A Minibinder against the Toxin RelE

The target is RelE, the toxin of a bacterial toxin–antitoxin pair, which stops protein synthesis by cutting messenger RNA at the ribosome. The chain studied here may be one domain of the protein.

Target sequence: MRIRVTKRADAHIEQAAIWWEQNRPLSPGALDEELAEAFTLLISQPAIGAPALNAETRGVRRVHLARVHYYLYYRVRGEQIEVLALWHTSRGTSPPV

The site combines two kinds of surface. Target helices contribute acidic residues (D10, E14, E21, D32, E33, E37) and apolar ones (I13, I18, L31, L35, F39). Beside them runs a strand edge with R2, I3 and V5. Everything said here about structure and binding is computed: each mutant is judged from a modelled complex and the confidence placed in its interface, and nothing has been measured.

The binder is a 70-residue helical minibinder, and its starting form is the first current lead.

Starting sequence: SAEDILQFLAPTAARRYNRQNGSNATPDEVVEAVRRYKAENPGVTAGKLLSSHPDKVREAIDEYRAKMAQ

Predicted structure:
């Protein structure tokens, strides 16, 4: 399985990384740690995420990065995991996926 | 694979390194620095290194860039 990150998702990850560095400086690697663990899991179990209710017909799933309070939205396309969004759990809206 | 995780994490690690050090390291430089570090330190994975050992990643990038500057 290969991992492909959309430009939108990459921007979300950068924004989260900046926030984490500014607001949780005592845990500088926490976001990276959660992302690495999520991808390790997704490579072996690509269907483990929950269907994203507003995008389930497009095959979109999400996993909860509970320690950092984000959802990672993704889709499996053949042998690729396409990362679509990183979205804070406190937001009342769904990402544009 | 472990290589896919490294390729994924390298952009985030490069941007963090650059913000913390006022630098312009590329994701490819991070990939190569991590590969060199792993060659000298068997038993460490790229994912673990990038996520849990940011000081070692910084040292690996600094060493690689210093070597390439010569």
């Amino acid at each position: 399985m290969r991992i492909r990150v959309t430009k939108r998702a990459d921007a979300h990850i950068e924004q989260a990384a900046i926030w984490w560095e500014q607001n949780r400086p005592l845990s500088p690697g926490a976001l990276d740690e959660e992302l690495a663990e999520a991808f390790t899991l997704l490579i072996s179990q690509p269907a483990i995420g929950a269907p994203a209710l507003n995008a389930e017909t497009r095959g979109v799933r999400r996993v909860h990065l509970a320690r950092v309070h984000y959802y990672l939205y993704y889709r499996v396309r053949g042998e690729q995991i396409e990362v679509l969004a990183l979205w804070h759990t406190s937001r009342g809206t769904s990402p544009p996926v | 694979s472990a290589e896919d995780i490294l390729q994924f994490l390298a952009p985030t690690a490069a941007r963090r390194y650059n913000r913390q050090n006022g630098s312009n390291a590329t994701p490819d430089e991070v990939v190569e620095a991590v590969r060199r570090y792993k060659a000298e330190n068997p038993g460490v994975t790229a994912g673990k290194l990038l996520s849990s050992h940011p000081d070692k990643v910084r040292e690996a990038i600094d060493e690689y860039r210093a070597k390439m500057a010569q």

Helix 1 of the binder supplies most of the starting contacts. F8 sits among the target's I3, V5, I13, L35 and F39, and I5 packs against T40. R15 pairs with D10 and E14, R16 with D32, and R19 with E14 and E21. From a loop, S51 packs against D32 and E33. Each mutant below is built on the current lead and compared with it. Edits made together are judged together.

Mutant 1. The edits are F8R and T12R, both in helix 1. F8 fills the apolar patch described above, while T12 only grazes the target's I13 and D32. Adding F8R and T12R to the binder should make binding weaker, so the current lead stays. The model offers no reliable placement for either arginine. A likely cost is the loss of F8's aromatic bulk from an apolar patch, though the two edits are not separated.

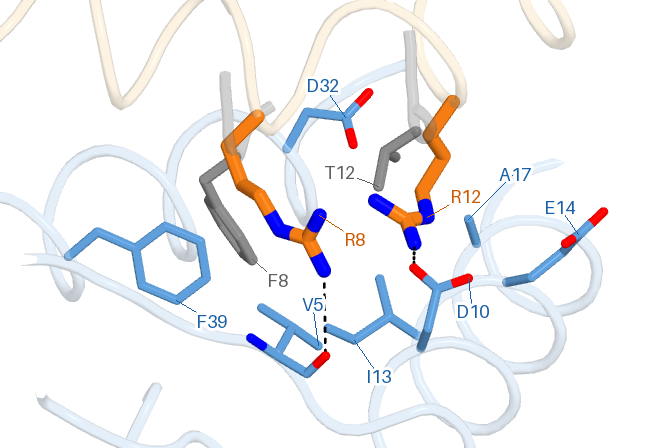
F8R and T12R near the target's V5, I13, D32 and F39, with the old side chains in gray, the new ones in orange and the target's residues in blue. Throughout, dashed lines are the polar contacts of just the one model drawn; only those that persist from model to model count as bonds in the text.

Mutant 2. The edits are R16F and R19Q in helix 1, with L50Q and S52L in a loop. R16 packs on the target's E21 and pairs with D32; R19 pairs with E14 and E21 and rests on I18. L50 and S52 make only slight contact, with D32 and E33 respectively. Assuming the binder acquires these four edits, the complex is predicted to be less stable, and the lead is unchanged. The new contacts cannot be read with confidence. Phenylalanine cannot replace the charge pairing of R16 with D32, which may be part of the loss.

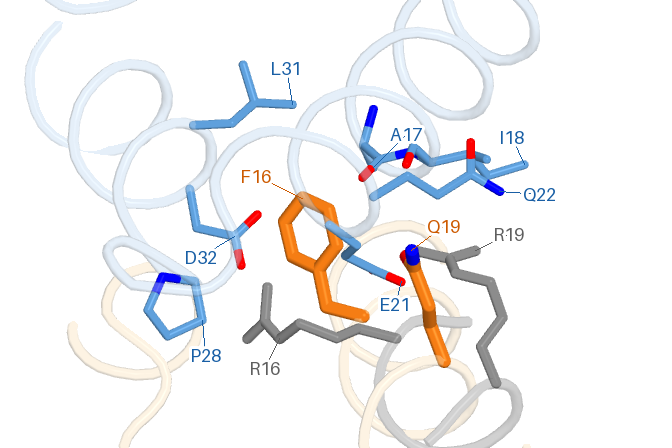
R16F and R19Q, laid onto the earlier design's pose, near the target's I18, E21 and D32.

Mutant 3. The edits are T12M in helix 1, L49Y in helix 3, H53S in a loop and I61L in helix 4. T12 makes slight contact with the target's I13 and D32; the other three old residues have no steady contact. The predicted effect is strongly favorable for binding, and all four edits are carried forward. M12 now packs on I13, A17, D32 and L35. Y49 packs on A36 and hydrogen-bonds to T40, while S53 and L61 still touch nothing. Nearby, I5 gains F39, and S52 takes over from S51 against D32 and E33. Methionine's longer apolar side chain probably suits the space beside I13 and L35, but its share of the gain is not isolated.

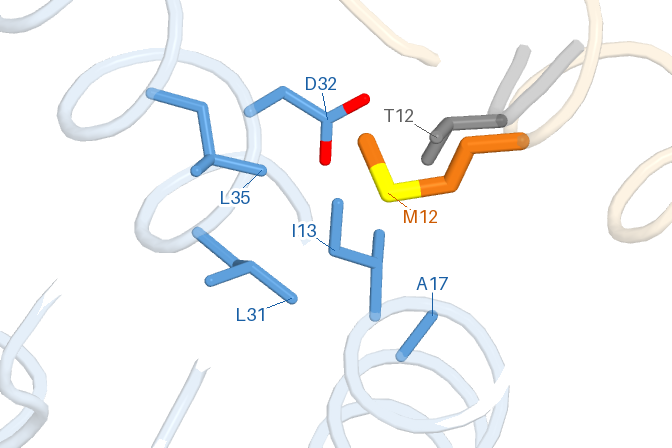
T12M near the target's I13, A17, D32 and L35.

Mutant 4. The edits are F8R and M12R in helix 1, and A46V and K48Q in helix 3. F8 packs on the target's V5, I13, L35 and F39, next to M12's contacts with I13, A17, D32 and L35. K48 lightly touches E37 and T40, and A46 has no steady contact. As a result of these edits, much affinity is predicted to be lost, and the lead stands. No dependable pose shows where the new side chains go. Replacing two neighboring apolar side chains with charged ones probably disrupts packing on the apolar patch.

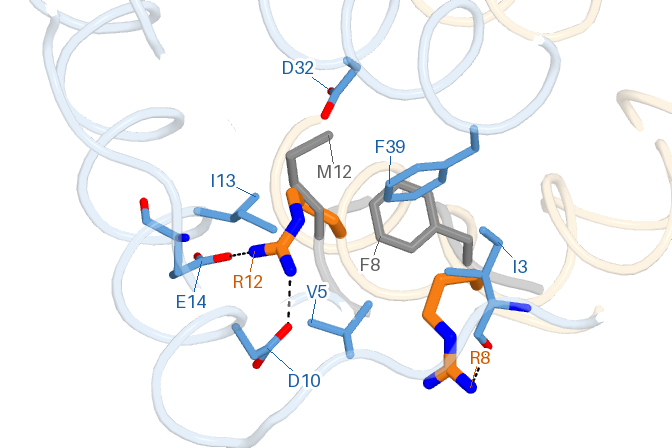
F8R and M12R near the target's V5, I13, D32 and F39.

Mutant 5. The edits are F8G in helix 1 and K48Y in helix 3. F8 still packs on the target's V5, I13, L35 and F39, and K48 lightly touches E37 and T40. Adding F8G and K48Y should make binding much weaker, so neither is kept. G8 retains only faint contact with I3, V5 and F39, and Y48 grazes A36 and T40. L9 gains contacts with A36 and F39, but M12 loses A17 and Y49 loses its hydrogen bond to T40. Glycine has no side chain to fill the patch, a likely contributor to the loss.

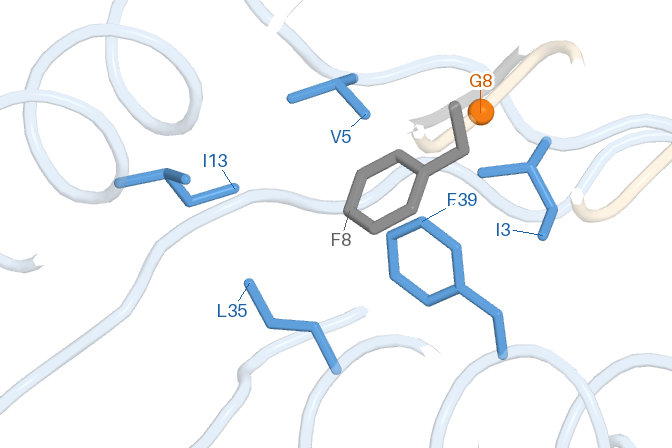
F8G near the target's V5, I13, L35 and F39.

Mutant 6. The edits are P11L in helix 1 and E63R in helix 4. P11 only skims the target's D10, and E63 touches nothing steadily. Assuming the binder acquires both, the complex is predicted to be more stable, and both are carried forward. L11 touches D10 as lightly as before, and R63 remains without contact. The changes lie elsewhere: S1 forms a backbone-to-backbone hydrogen bond with M1, and D4 packs on R2 and hydrogen-bonds to the backbone of I3. I5, F8 and M12 each lose one contact. The contacts do not show how the edits bring this about.

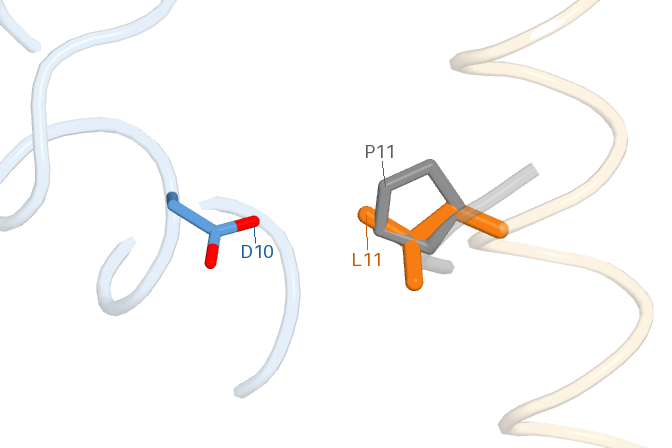
P11L near the target's D10.

Mutant 7. The edits are S1N at the start of the chain, D4L in helix 1, L50I in a loop and P54V in helix 4. S1 bonds to M1 through its backbone; D4 forms a salt bridge with the target's R2 and a hydrogen bond to the backbone of I3. L50 grazes D32, and P54 packs on P28 and G29. The predicted effect is strongly unfavorable for binding, and the lead is retained. L4 packs on I43 instead, N1 lightly touches T40 and I43, I50 has no steady contact, and V54 only brushes E21. I5 also loses F39 and T40. Leucine carries no charge to pair with R2, which plausibly accounts for part of the loss.

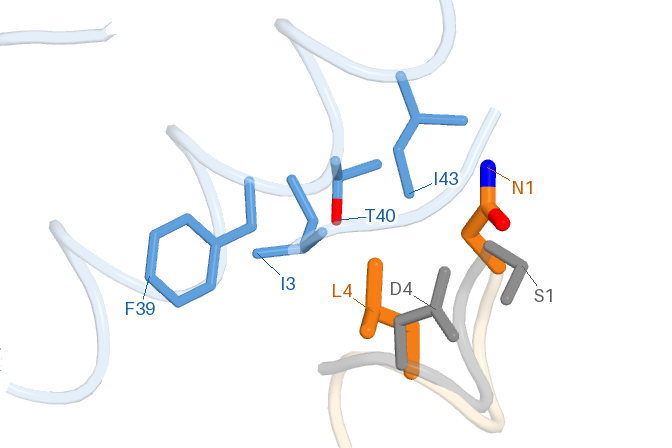
S1N and D4L near the target's I3, T40 and I43, with the old binder laid onto the new pose.

Mutant 8. The edits are D4P and R19Q in helix 1, L50I in a loop and P54S in helix 4. D4 holds R2 and the backbone of I3; R19 packs on the target's I18 and pairs with E21. L50 and P54 keep the contacts just described for the lead. As a result of these edits, affinity is predicted to fall sharply, and none is kept. The new interface cannot be placed with confidence. Proline, like leucine, lacks the negative charge that D4 offers R2, a possible reason among several.

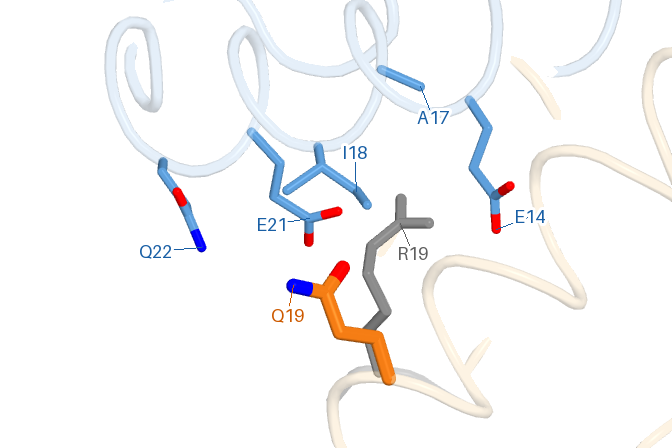
R19Q near the target's E14, I18 and E21.

Mutant 9. The edits are F8Y, L9T, M12Q and Q20R, all in helix 1. F8 packs on the target's V5, I13 and F39, L9 on A36, and M12 on I13, L31, D32 and L35; Q20 grazes E21. Adding these four edits should make binding weaker, and the lead does not change. Y8 keeps V5, I13 and F39 and adds a hydrogen bond to D10, while R20 gains a salt bridge with E21. T9 and Q12, however, make only slight contact. The lost apolar packing at positions 9 and 12 probably outweighs the new polar contacts.

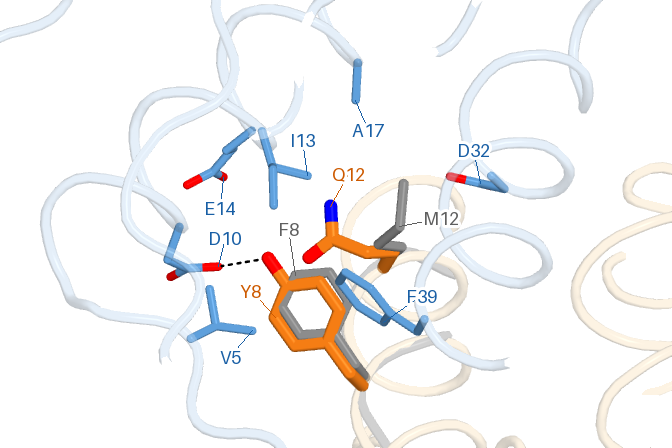
F8Y and M12Q near the target's V5, D10, I13 and D32.

Mutant 10. The edits are S1N, F8R, L50V and S51T. S1 bonds to the target's M1 through its backbone, F8 packs on V5, I13 and F39, L50 skims D32 and S51 packs on it. Assuming the binder acquires all four, the complex is predicted to be about as stable as before, so the lead remains in place. N1 keeps the backbone bond and packs on R2. R8 retains V5 and F39, loses I13 and forms a salt bridge with D10. V50 and T51 have no steady contact, and R15 and K48 lose their salt bridges with E14 and E33. The new charge pairing with D10 may offset some of the lost packing.

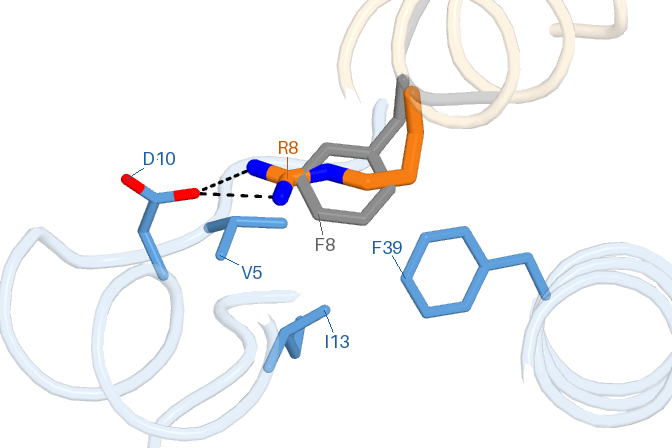
F8R near the target's V5, D10, I13 and F39.

Mutant 11. The edits are V30Q in helix 2, T45V and K48A in helix 3, and K56E in helix 4. Only K48 has a steady contact, a salt bridge with the target's E33. The predicted effect is strongly unfavorable for binding, and the edits are dropped. None of the four new residues touches the target steadily. The whole pose shifts: R19 gains a salt bridge with E14 as R15 loses its own, and P54 leaves P28. Alanine cannot maintain the charge pairing with E33, but that alone may not explain so large a drop.

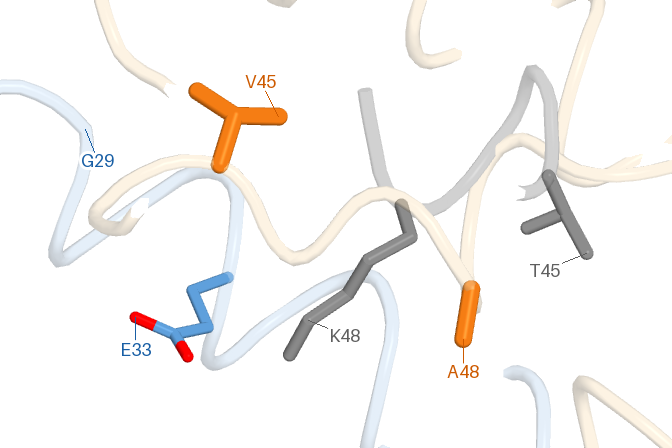
T45V and K48A near the target's G29 and E33.

Mutant 12. The edits are L11M and M12S in helix 1, S23G in a loop and K48Q in helix 3. M12 packs on the target's I13, L31, D32 and L35; K48 pairs with E33; L11 barely meets D10, and S23 meets nothing. As a result, affinity is predicted to be lost by a wide margin, leaving the lead as it was. S12 makes a hydrogen bond to D32 but no longer packs on the apolar residues. M11 touches D10 only lightly, and G23 and Q48 have no steady contact. Serine is probably too small and polar to replace methionine here.

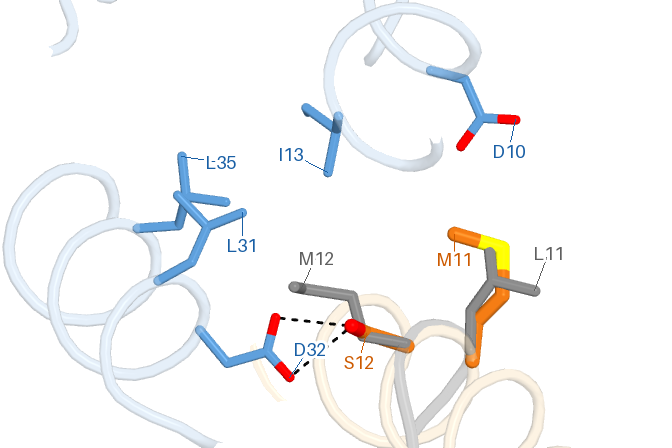
L11M and M12S near the target's D10, I13, D32 and L35.

Mutant 13. The edits are L6R, A13I and R19Q in helix 1, and V44S in a loop. R19 packs on the target's I18 and pairs with E21; the other three old residues have no steady contact. Adding these edits should make binding tighter, and all four are carried forward. Q19 keeps I18 without the salt bridge. The binder's new I13 grazes D32, S44 grazes E33, and R6 touches nothing. The pose shifts, so that F8 gains L35, R16 gains E21 and Y37 gains D32, while K48 loses its salt bridge with E33. These mixed changes do not single out a cause.

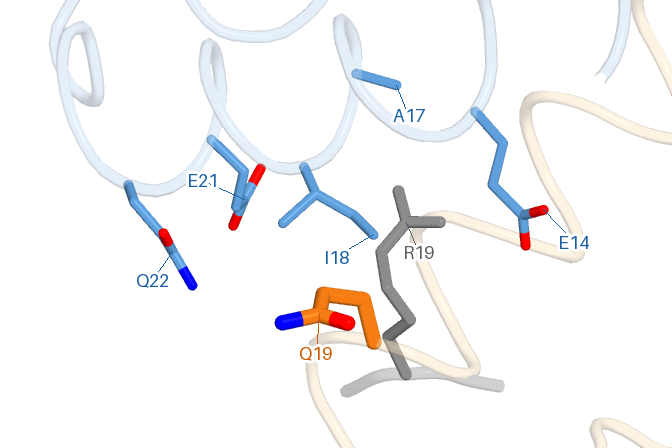
R19Q near the target's E14, I18 and E21.

Mutant 14. The edits are I5F and F8E in helix 1. I5 packs on the target's I3 and F39, and F8 on I13, L35 and F39. Assuming the binder acquires both, the complex is predicted to be far less stable, and the lead holds. The model does not settle on a credible arrangement. Glutamate brings a negative charge to a position that packs on apolar residues, a likely problem, though I5F may also contribute.

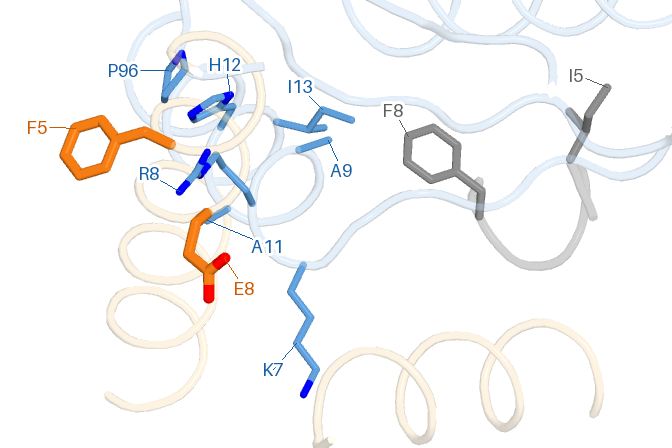
I5F and F8E, laid onto the earlier design's pose, near the target's K7, I13 and P96.

Mutant 15. The edits are I5V and L9M in helix 1, Y49F in helix 3 and Q70H at the end of the chain. I5 packs on the target's I3 and F39, L9 on A36; Y49 hydrogen-bonds to T40, and Q70 bonds to K7 through its backbone. The predicted effect is strongly unfavorable for binding, and nothing is carried forward. The new contacts are too uncertain to describe. Phenylalanine lacks the hydroxyl of tyrosine and so cannot keep the bond to T40, but the size of the drop remains unexplained.

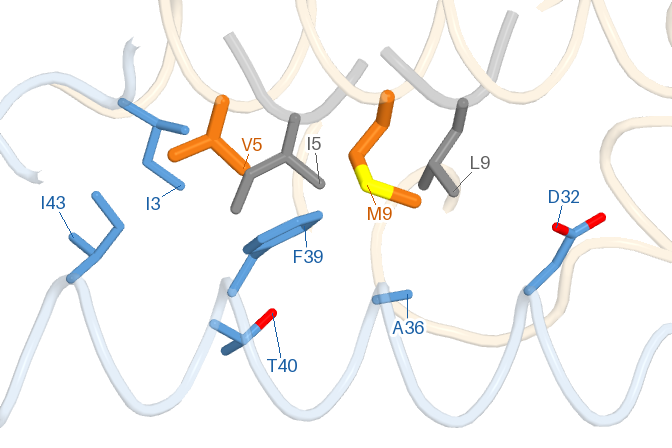
I5V and L9M near the target's I3, A36, F39 and T40.

Mutant 16. The edits are S1V, D4S in helix 1, Y37F in helix 2 and M68L in helix 4. S1 bonds to the target's M1 through its backbone, D4 pairs with R2 and hydrogen-bonds to the backbone of I3, Y37 packs on D32, and M68 on D10. As a result of these edits, some affinity is predicted to be lost, and the lead persists. S4 keeps the hydrogen bond to I3 but not the salt bridge; V1 only grazes M1 and I43. F37 still packs on D32 and adds G29, and L68 stays on D10. Serine's lack of charge opposite R2 is a plausible part of the cost.

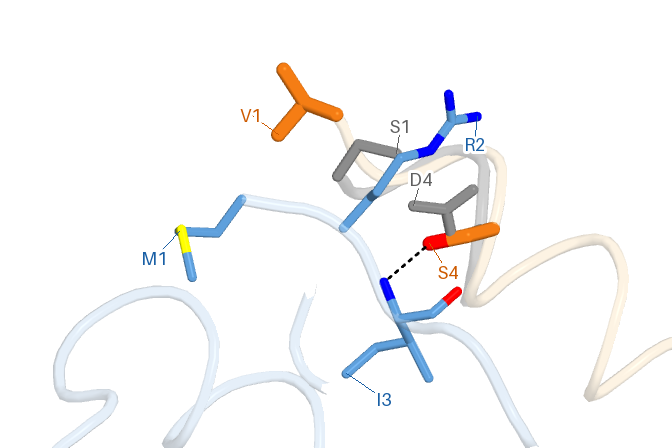
S1V and D4S near the target's M1, R2 and I3.

Mutant 17. The edits are F8L in helix 1, V30K in helix 2, and T45A and Y49F in helix 3. F8 packs on the target's I13, L35 and F39. T45 hydrogen-bonds to E33 through both backbone and side chain and packs on A36 and E37; Y49 hydrogen-bonds to T40, and V30 is free of contact. Adding these edits should make binding much weaker, so the lead survives. L8 keeps only F39, A45 only its backbone bond, and F49 packs on A36; K30 touches nothing. Y37 and S44 gain hydrogen bonds to E33. Leucine is smaller than phenylalanine and not aromatic, which may explain the thinner packing at position 8.

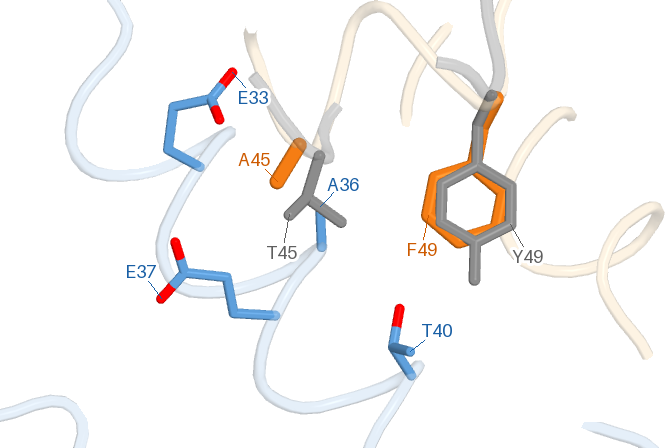
T45A and Y49F near the target's E33, A36, E37 and T40.

Mutant 18. The edits are D4S, F8Q and L9A in helix 1, and A46P in helix 3. D4 pairs with the target's R2, F8 packs on I13, L35 and F39, L9 packs on A36, and A46 makes a backbone hydrogen bond to E33. Assuming the binder acquires all four, the complex is predicted to be far less stable, and the lead is unchanged. No pose is firm enough to show the replacements at work. Polar glutamine is a poor match for the apolar patch that F8 occupies, one probable cost among the four edits.

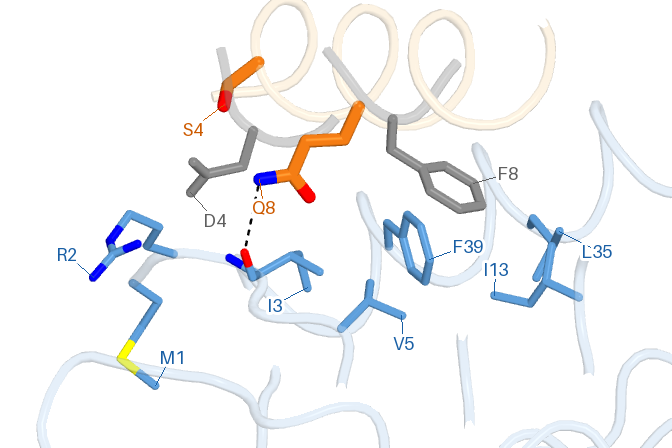
D4S and F8Q near the target's R2, I3, I13 and F39.

The overall best design is therefore mutant 13, which carries T12M, L49Y, H53S, I61L, P11L, E63R, L6R, A13I, R19Q and V44S. It is predicted to bind far better than the starting design, with a confidently modelled interface.

Final sequence: SAEDIRQFLALMIARRYNQQNGSNATPDEVVEAVRRYKAENPGSTAGKYLSSSPDKVREALDRYRAKMAQ

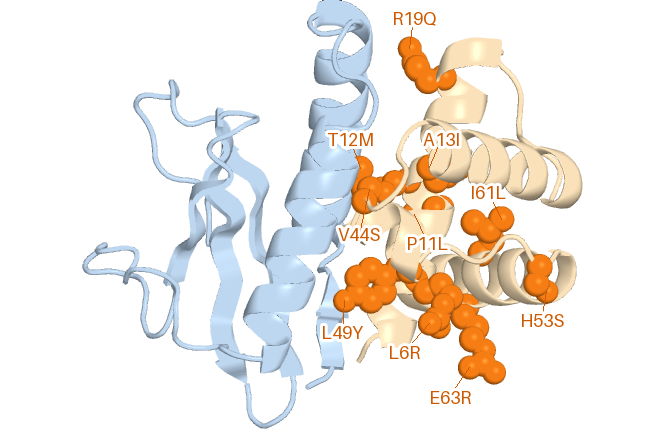
The whole final complex, with the target in pale blue, the binder in pale orange and the side chains that differ from the start as orange spheres.

What this target wants from a binder, as far as the predictions favor anything, is an apolar ridge on helix 1 flanked by well-placed charges. Position 8 carries the center of that ridge and favors phenylalanine against I13, L35 and F39. Every replacement tried there comes in a mutant predicted to be worse, except one arginine mutant that breaks even, with a salt bridge to D10. Position 12 favors a long apolar side chain such as methionine; arginine, glutamine and serine all appear in weaker mutants. I5 and L9 extend the ridge toward I3, F39 and A36, and their replacements also fare badly, always in company.

Around the ridge, charge should complement the target. A negative side chain at position 4 suits R2, and leucine, proline and serine there all accompany losses. Positive charge at positions 15 and 16 faces D10, E14 and D32, although R15 is never varied and R16 only once, alongside other edits. Position 19 is less strict: glutamine appears in both losing and winning mutants, and the final design keeps its packing on I18 without the salt bridge. K48 is similarly unsettled, since its replacements accompany losses, yet the final design lacks its salt bridge with E33.

On helix 3, the predictions favor tyrosine at position 49, near T40, and retaining the contacts of T45 and A46 with E33. What to avoid is shrinking the apolar ridge or making it polar, and removing the negative charge opposite R2. Since no edit is tested alone, these are preferences to test, not rules.